The target is Late endosomal/lysosomal adaptor and MAPK and MTOR activator 5 from Hydroidolina, possibly a single domain of it: MESKFQAQLEKLMKQDSVTGVVCGDSSGLPLAACGIATHRHAGLVSAIANQASKIFPSLNEVPIICIEGEKTNLLIRSEDKMVLGIFKTKV

The starting binder is a nanobody (VHH) of 118 residues: EVQLVESGGGLVQPGGSLTLSCAASGFSVSGYSMAWYRQAPGKKRELVAGVNFFGSTEYMDSVKGRFTISRDNAKNSVYLQMNSLRAEDTAVYYCAARGVETRKYDYWGQGTLVTVSS

The predicted pose of the binder on its target:
Amino acid sequence: MESKFQAQLEKLMKQDSVTGVVCGDSSGLPLAACGIATHRHAGLVSAIANQASKIFPSLNEVPIICIEGEKTNLLIRSEDKMVLGIFKTKV
Amino acid sequence: EVQLVESGGGLVQPGGSLTLSCAASGFSVSGYSMAWYRQAPGKKRELVAGVNFFGSTEYMDSVKGRFTISRDNAKNSVYLQMNSLRAEDTAVYYCAARGVETRKYDYWGQGTLVTVSS
């Protein structure tokens, strides 16, 4: 049985240029992964998000992180106490 | 081009019900965080209801139990079911969309007026 997180991530995969999506909880526990993203990415994107939030410690907001690669961009954001990683092809 | 078009506003008596619709074009509502905001005369625009990328919903306290946001992916539309309407719900209601790249709702409709009056 596919989780409801898996079904939602699969819908995100239908957005233009999206090649992978991963979701984990605040501790990095993988909840779902699609496309080129794997469950191992959940821990990595969670760790990045946790460290990035320390740069802006006084705010109620968790930062959105953009990592630009040569062929692929990675967007990392938090939503509803979960961390979302989105892989997109450039252009 | 991204567009959001609201409909369904009108005049309704206190205690009545109304359904607002938001038809989206230029993107799929299933991949966006969608929300309804409202603005009463002389007041700041405020979030009424939202549904995020995971399908989780949120509501302002004064509308919990009375309003329901829903998303219909097949019709590429978002709805706000408003029940047990009160005079203080009178406002222009706006549909808004937020993509995964931004923190703010960047796409807005032109609004639909809801008037609750006896």

The site spans a target helix, which carries Phe5, Gln8, Lys11 and Leu12, and neighbouring strands and loops. The strands offer nonpolar side chains, including Cys23, Leu75, Met82, Leu84 and Ile86, among the charged Arg77, Glu79 and Lys88, and a loop adds Asp80 and Lys81. The nanobody meets this surface with its binding loops, CDR1, CDR2 and CDR3. Residues are numbered sequentially along each chain, with no antibody numbering scheme.

Nothing here rests on measurement: every structure and outcome is a computed prediction. Each candidate is built on the best design so far, called the current lead, and compared with it.

## Candidate 1: Phe53Thr

Phe53Thr, in CDR2, is predicted to diminish binding. In the starting design, the phenylalanine ring lies against the target's Arg77 and Glu79, whose side chains offer hydrocarbon stems as well as charged tips. Threonine is much shorter and probably cannot cover that surface, although the mutant yields no reliable model of the complex.

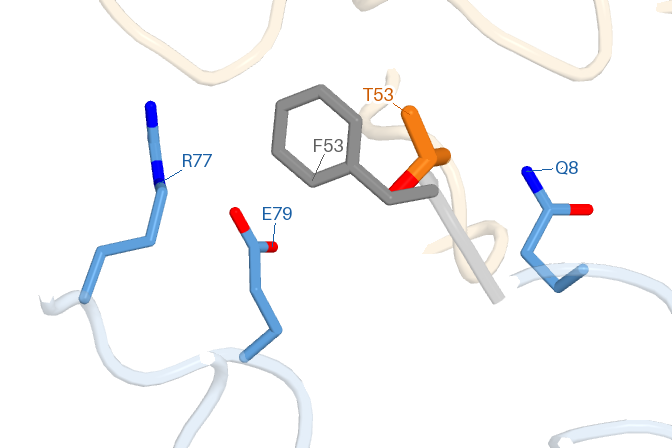
Phe53Thr, with the old side chain in gray, the new one in orange, and target residues Gln8, Arg77 and Glu79 in blue. These views use one predicted model apiece and draw its polar contacts as dashes; some don't hold up in repeat predictions, and the text doesn't count them.

## Candidate 2: Gly55Tyr

With Gly55Tyr, also in CDR2, the score is essentially unchanged. Glycine only grazes the target's Gln8, while tyrosine reaches its Lys11. There appears to be room for a ring here, but the added contact brings no clear advantage, and the current lead keeps glycine.

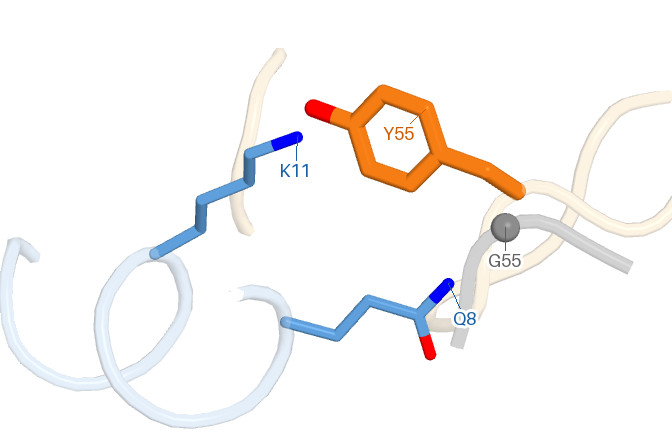
Gly55Tyr beside target residues Gln8 and Lys11.

## Candidate 3: Val100Ile

The CDR3 mutation Val100Ile scores about level with the current lead and is not kept. Valine rests on the target's Leu75 and Ile86 and has a backbone hydrogen bond with Arg77. Isoleucine preserves these and adds close contact with target Arg77 and Leu84, while binder Ser30 gains a backbone hydrogen bond to target Gln8. The richer contacts do not explain the flat result; perhaps valine already covers what matters.

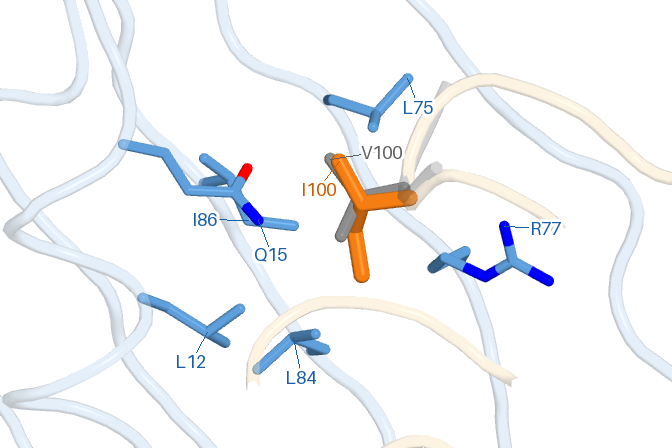
Val100Ile among target residues Leu75, Arg77, Leu84 and Ile86.

## Candidate 4: Ser28Leu and Phe54Gln

Combining Ser28Leu in CDR1 with Phe54Gln in CDR2 gives a candidate that is inferior by the score. Ser28 has no lasting contact with the target, whereas Phe54 nestles among the target's Phe5, Cys23, Glu79, Met82 and Leu84. A polar amide would be a poor substitute for a ring in this largely hydrophobic pocket. However, the mutant cannot be placed with confidence, and this candidate alone cannot separate the two mutations.

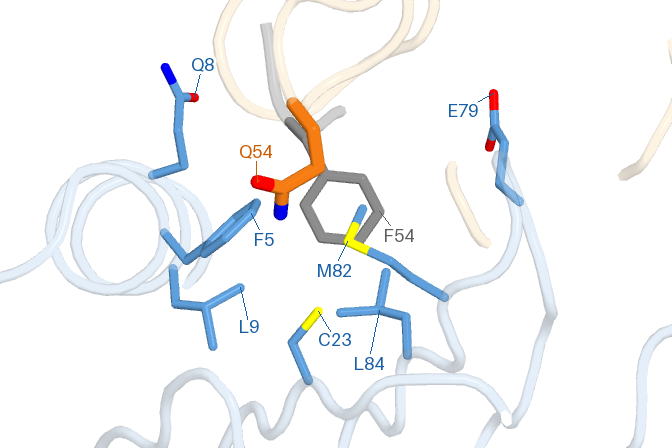
Phe54Gln with target residues Phe5, Cys23, Glu79, Met82 and Leu84.

## Candidate 5: Phe53Ile and Thr102Val

Phe53Ile in CDR2 and Thr102Val in CDR3 are together predicted to diminish binding. Isoleucine stays hydrophobic but lacks the flat face that Phe53 presents to target Arg77 and Glu79. Thr102 has a backbone hydrogen bond with the same arginine, which valine could in principle retain. Loss of the ring would fit candidate 1, but with no dependable structure, a cost from losing the threonine hydroxyl remains possible.

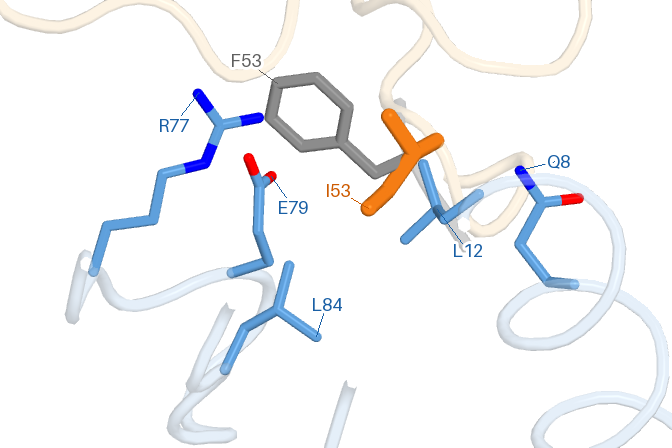
Phe53Ile near target residues Leu12, Arg77, Glu79 and Leu84.

## Candidate 6: Arg103Asp

Reversing a CDR3 charge with Arg103Asp is inferior by the score. The arginine lies along the target's Glu61, forms a salt bridge with it and hydrogen-bonds to the backbone of target Val62. Aspartate is short and negative, so it would probably forfeit those contacts and could repel the glutamate. How this mutant sits on the target is uncertain.

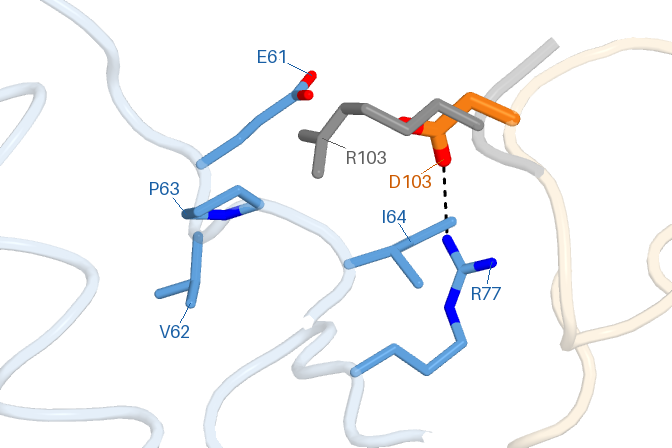
Arg103Asp with target residues Glu61, Val62, Pro63 and Ile64.

## Candidate 7: Phe54Arg

Phe54Arg is predicted to diminish binding. Arginine is large, but it brings a charge to the position that faces the target's Phe5, Cys23, Met82 and Leu84. No trustworthy complex emerges. A reasonable inference is that this pocket favors a nonpolar occupant, since both arginine and the earlier glutamine would have to shed water to enter it.

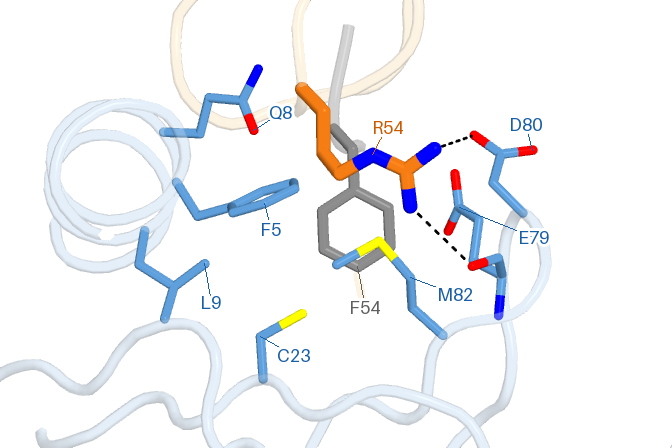
Phe54Arg among target residues Phe5, Leu9, Cys23 and Met82.

## Candidate 8: Arg98Leu and Val100Leu

The CDR3 pair Arg98Leu and Val100Leu is inferior by the score. Arg98 forms a salt bridge with target Glu79 while sitting close to the like-charged target Arg77, so leucine removes an attraction along with a possible repulsion. At position 100, leucine changes the shape offered to target Leu75 and Ile86. Either mutation could be responsible, and the modelled placement is too uncertain to decide.

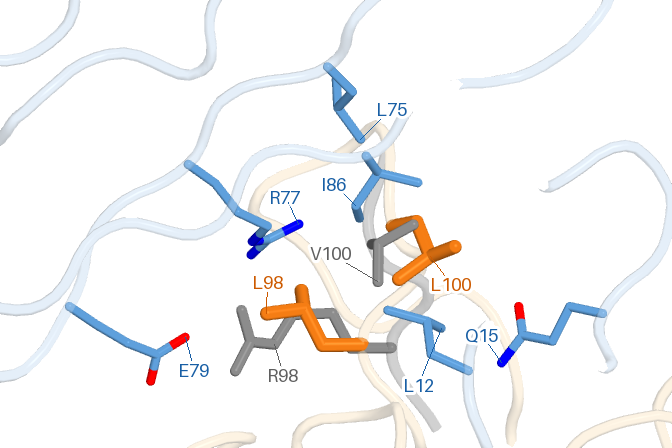
Val100Leu and Arg98Leu with target residues Leu75, Arg77, Glu79 and Ile86.

## Candidate 9: Ser28Leu

On its own, Ser28Leu leaves predicted binding about the same and is not carried forward. Leucine reaches the target's Lys14, where serine had no steady partner, but the contact seems to be worth little. This result helps interpret candidate 4: because Ser28Leu is tolerated alone, Phe54Gln is the likely source of that loss.

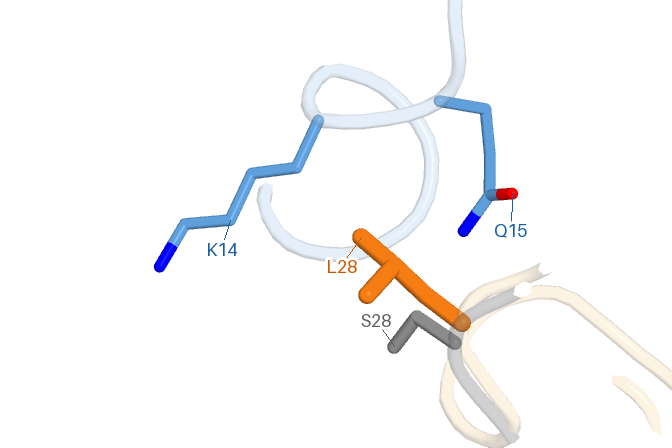
Ser28Leu beside target residues Lys14 and Gln15.

## Candidate 10: Ser33Tyr

In CDR1, Ser33Tyr is predicted to diminish binding, so the starting design remains the current lead. Serine just brushes target Glu79, a residue also approached by the binder's Asn52, Phe53, Phe54 and Arg98. Tyrosine may overcrowd this spot, though there is no reliable mutant structure to show it. A residue that makes little contact does not necessarily have room to grow.

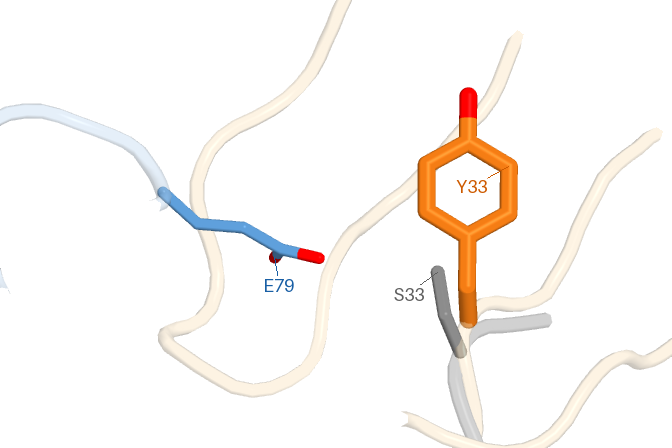
Ser33Tyr next to target residue Glu79.

## Candidate 11: Ser56Arg and Thr102Gln

Ser56Arg in CDR2, together with Thr102Gln in CDR3, is superior by the score, and both mutations enter the current lead. Ser56 hydrogen-bonds to target Asp80; arginine instead lies against that residue and forms a salt bridge. Gln102 keeps threonine's backbone hydrogen bond with target Arg77. Elsewhere, binder Ser30 gains a backbone hydrogen bond to target Gln8, and binder Phe54 now touches Asp80. The new charge pair is a plausible explanation, but neither mutation is tested alone.

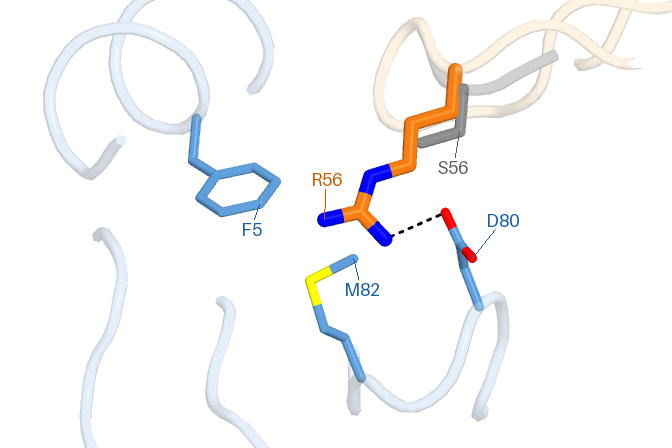
Ser56Arg with target residues Phe5, Asp80 and Met82.

## Candidate 12: Asn52Gly

Asn52Gly, in CDR2, is predicted to boost binding greatly, and this candidate becomes the current lead. Locally, contact is lost: asparagine hydrogen-bonds to target Asp80 in the preceding lead, and glycine hardly reaches it.

The neighbouring residues are more informative. Binder Phe53 leaves the target's Arg77 and Glu79 for Gln8 and Leu12 on the helix. Binder Ser30 gains a hydrogen bond to target Lys11, while binder Phe54 loses touch with target Leu84. Glycine frees space and permits backbone angles that other residues resist, so it may let the loop settle more favorably against the helix.

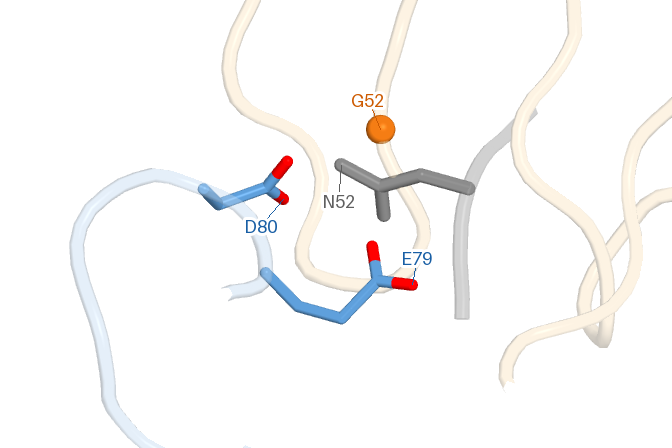
Asn52Gly beside target residues Glu79 and Asp80.

## Candidate 13: Arg56Ser and Lys104Arg

The reversion Arg56Ser, paired with Lys104Arg in CDR3, is inferior by the score. In the current lead, Arg56 no longer shows its salt bridge, but it has a backbone hydrogen bond with target Asp80 and lies against both Asp80 and Lys81, despite the lysine's like charge. Serine keeps the Asp80 contacts and loses Lys81, and binder Glu101 loses contact with target Leu75. Neither residue at binder position 104 engages the target steadily, so the shorter side chain at 56 is the likelier, though unproven, cause.

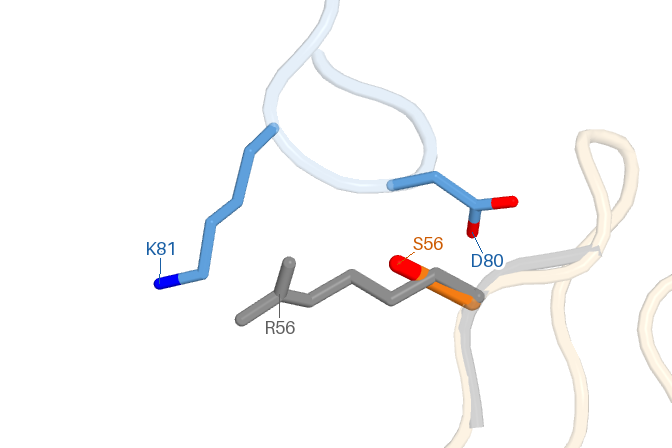
Arg56Ser with target residues Asp80 and Lys81.

## Candidate 14: Arg98Gln

Arg98Gln is predicted to diminish binding sharply. Glutamine hydrogen-bonds to target Arg77, replacing a close approach of like charges, but gives up the salt bridge with target Glu79. Binder Glu101 also loses target Leu75 and its salt bridge with Lys88, touching Gln15 instead, while binder Phe53 gains contact and a backbone hydrogen bond with Glu79. The Arg98 salt bridge may help hold CDR3 in position, and it seems to outweigh the nearby repulsion.

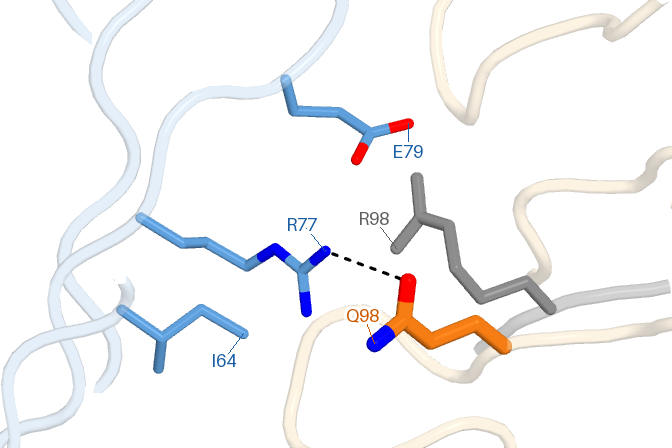
Arg98Gln among target residues Ile64, Arg77 and Glu79.

## Candidate 15: Arg56Lys and Arg98Phe

With Arg56Lys and Arg98Phe, the design is far inferior by the score. Lysine preserves the positive charge beside target Asp80 and Lys81, whereas phenylalanine cannot form a salt bridge with target Glu79. The complex is not modelled with confidence, and the two effects cannot be separated. Still, every candidate that replaces Arg98 fares worse, which points toward that position.

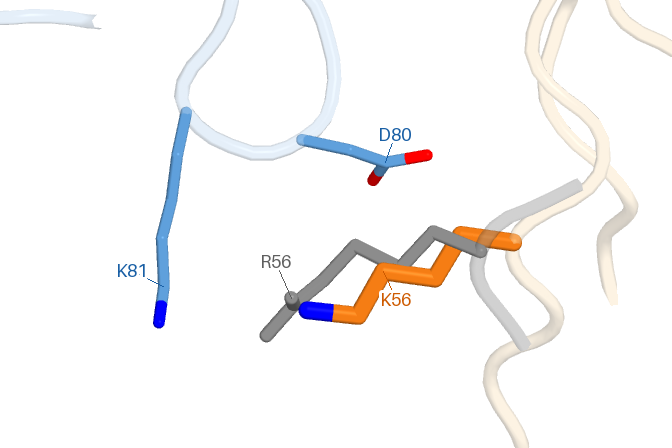
Arg56Lys next to target residues Asp80 and Lys81.

## Candidate 16: Glu101Leu

Glu101Leu, in CDR3, makes no appreciable difference to the score, so glutamate stays. Glutamate contacts target Leu75 and Lys88 and forms a salt bridge with the lysine. Leucine instead meets target Gln15 and Ile86, while binder Val100 loses contact with target Leu84 and Ile86. This looks like an even trade, and it suggests that this salt bridge is more replaceable than the one made by Arg98.

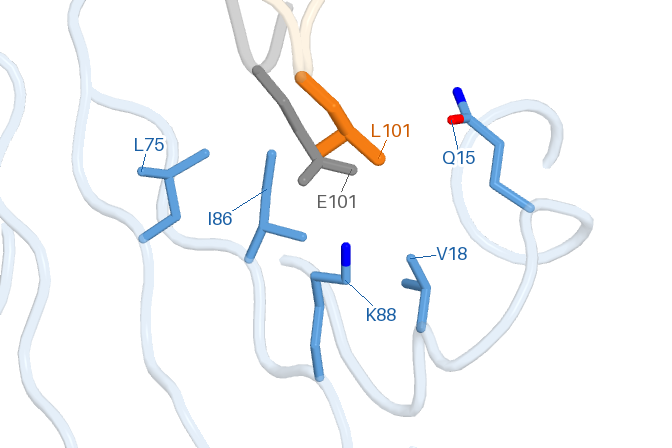
Glu101Leu with target residues Gln15, Leu75, Ile86 and Lys88.

## Candidate 17: Gly31Ile

The CDR1 mutation Gly31Ile is predicted to boost binding and joins the current lead. Glycine makes no steady contact, but isoleucine lies across Lys11, Leu12 and Gln15, on and just beyond the target helix. Binder Phe53 also gains contact with target Glu79 and Leu84. In exchange, binder Ser30 loses its hydrogen bond to Lys11 and binder Val100 its contact with Glu79. Covering the leucine and the hydrocarbon parts of its neighbours probably outweighs these losses.

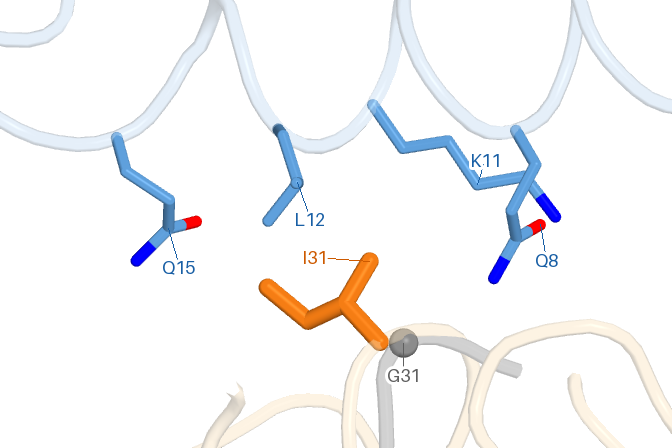
Gly31Ile with target residues Gln8, Lys11, Leu12 and Gln15.

## The final design

Candidate 17 is the best of the series and far superior to the start by the score, with a confidently predicted interface. It carries Gly31Ile, Asn52Gly, Ser56Arg and Thr102Gln.

Its sequence is: EVQLVESGGGLVQPGGSLTLSCAASGFSVSIYSMAWYRQAPGKKRELVAGVGFFGRTEYMDSVKGRFTISRDNAKNSVYLQMNSLRAEDTAVYYCAARGVEQRKYDYWGQGTLVTVSS

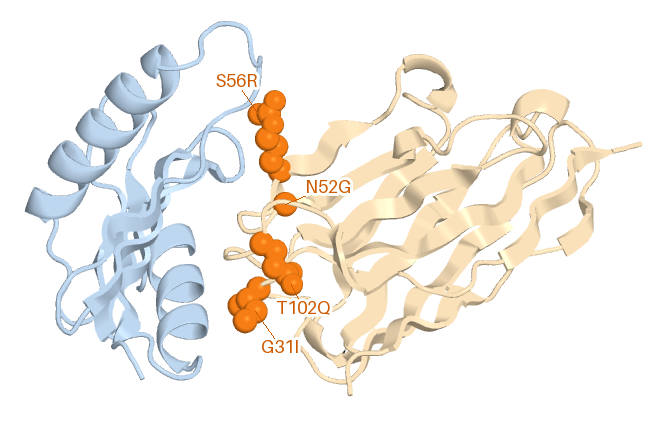
The whole final complex, with the target in pale blue, the binder in pale orange and the side chains that differ from the start as orange spheres.

## What this target wants from a binder

The predictions favor a hydrophobic centre built on the binder's Phe53 and Phe54. The first ring bridges the target helix and Leu84, and the second sits among target Phe5, Leu9, Cys23 and Met82. Isoleucine at binder position 31 extends the coverage around target Leu12, and glycine at 52 appears to give CDR2 the freedom to fit. At binder position 100, valine or isoleucine suits the strand surface around target Ile86.

Around this centre, the predictions favor arginine at binder position 98, paired with target Glu79, and probably arginine at 56 beside target Asp80. Backbone hydrogen bonds tie CDR2 to Asp80, and binder positions 100 and 102 to target Arg77. Binder Arg103, which ends up against target Ile64, is preferred to aspartate in the starting design. Positions 28, 55 and 101 each tolerate the replacement tried, without gain.

The changes to avoid, on these predictions, are a polar or charged residue at binder position 54, loss of the ring at 53, a neutral residue at 98, an acid at 103 and a bulky ring at 33.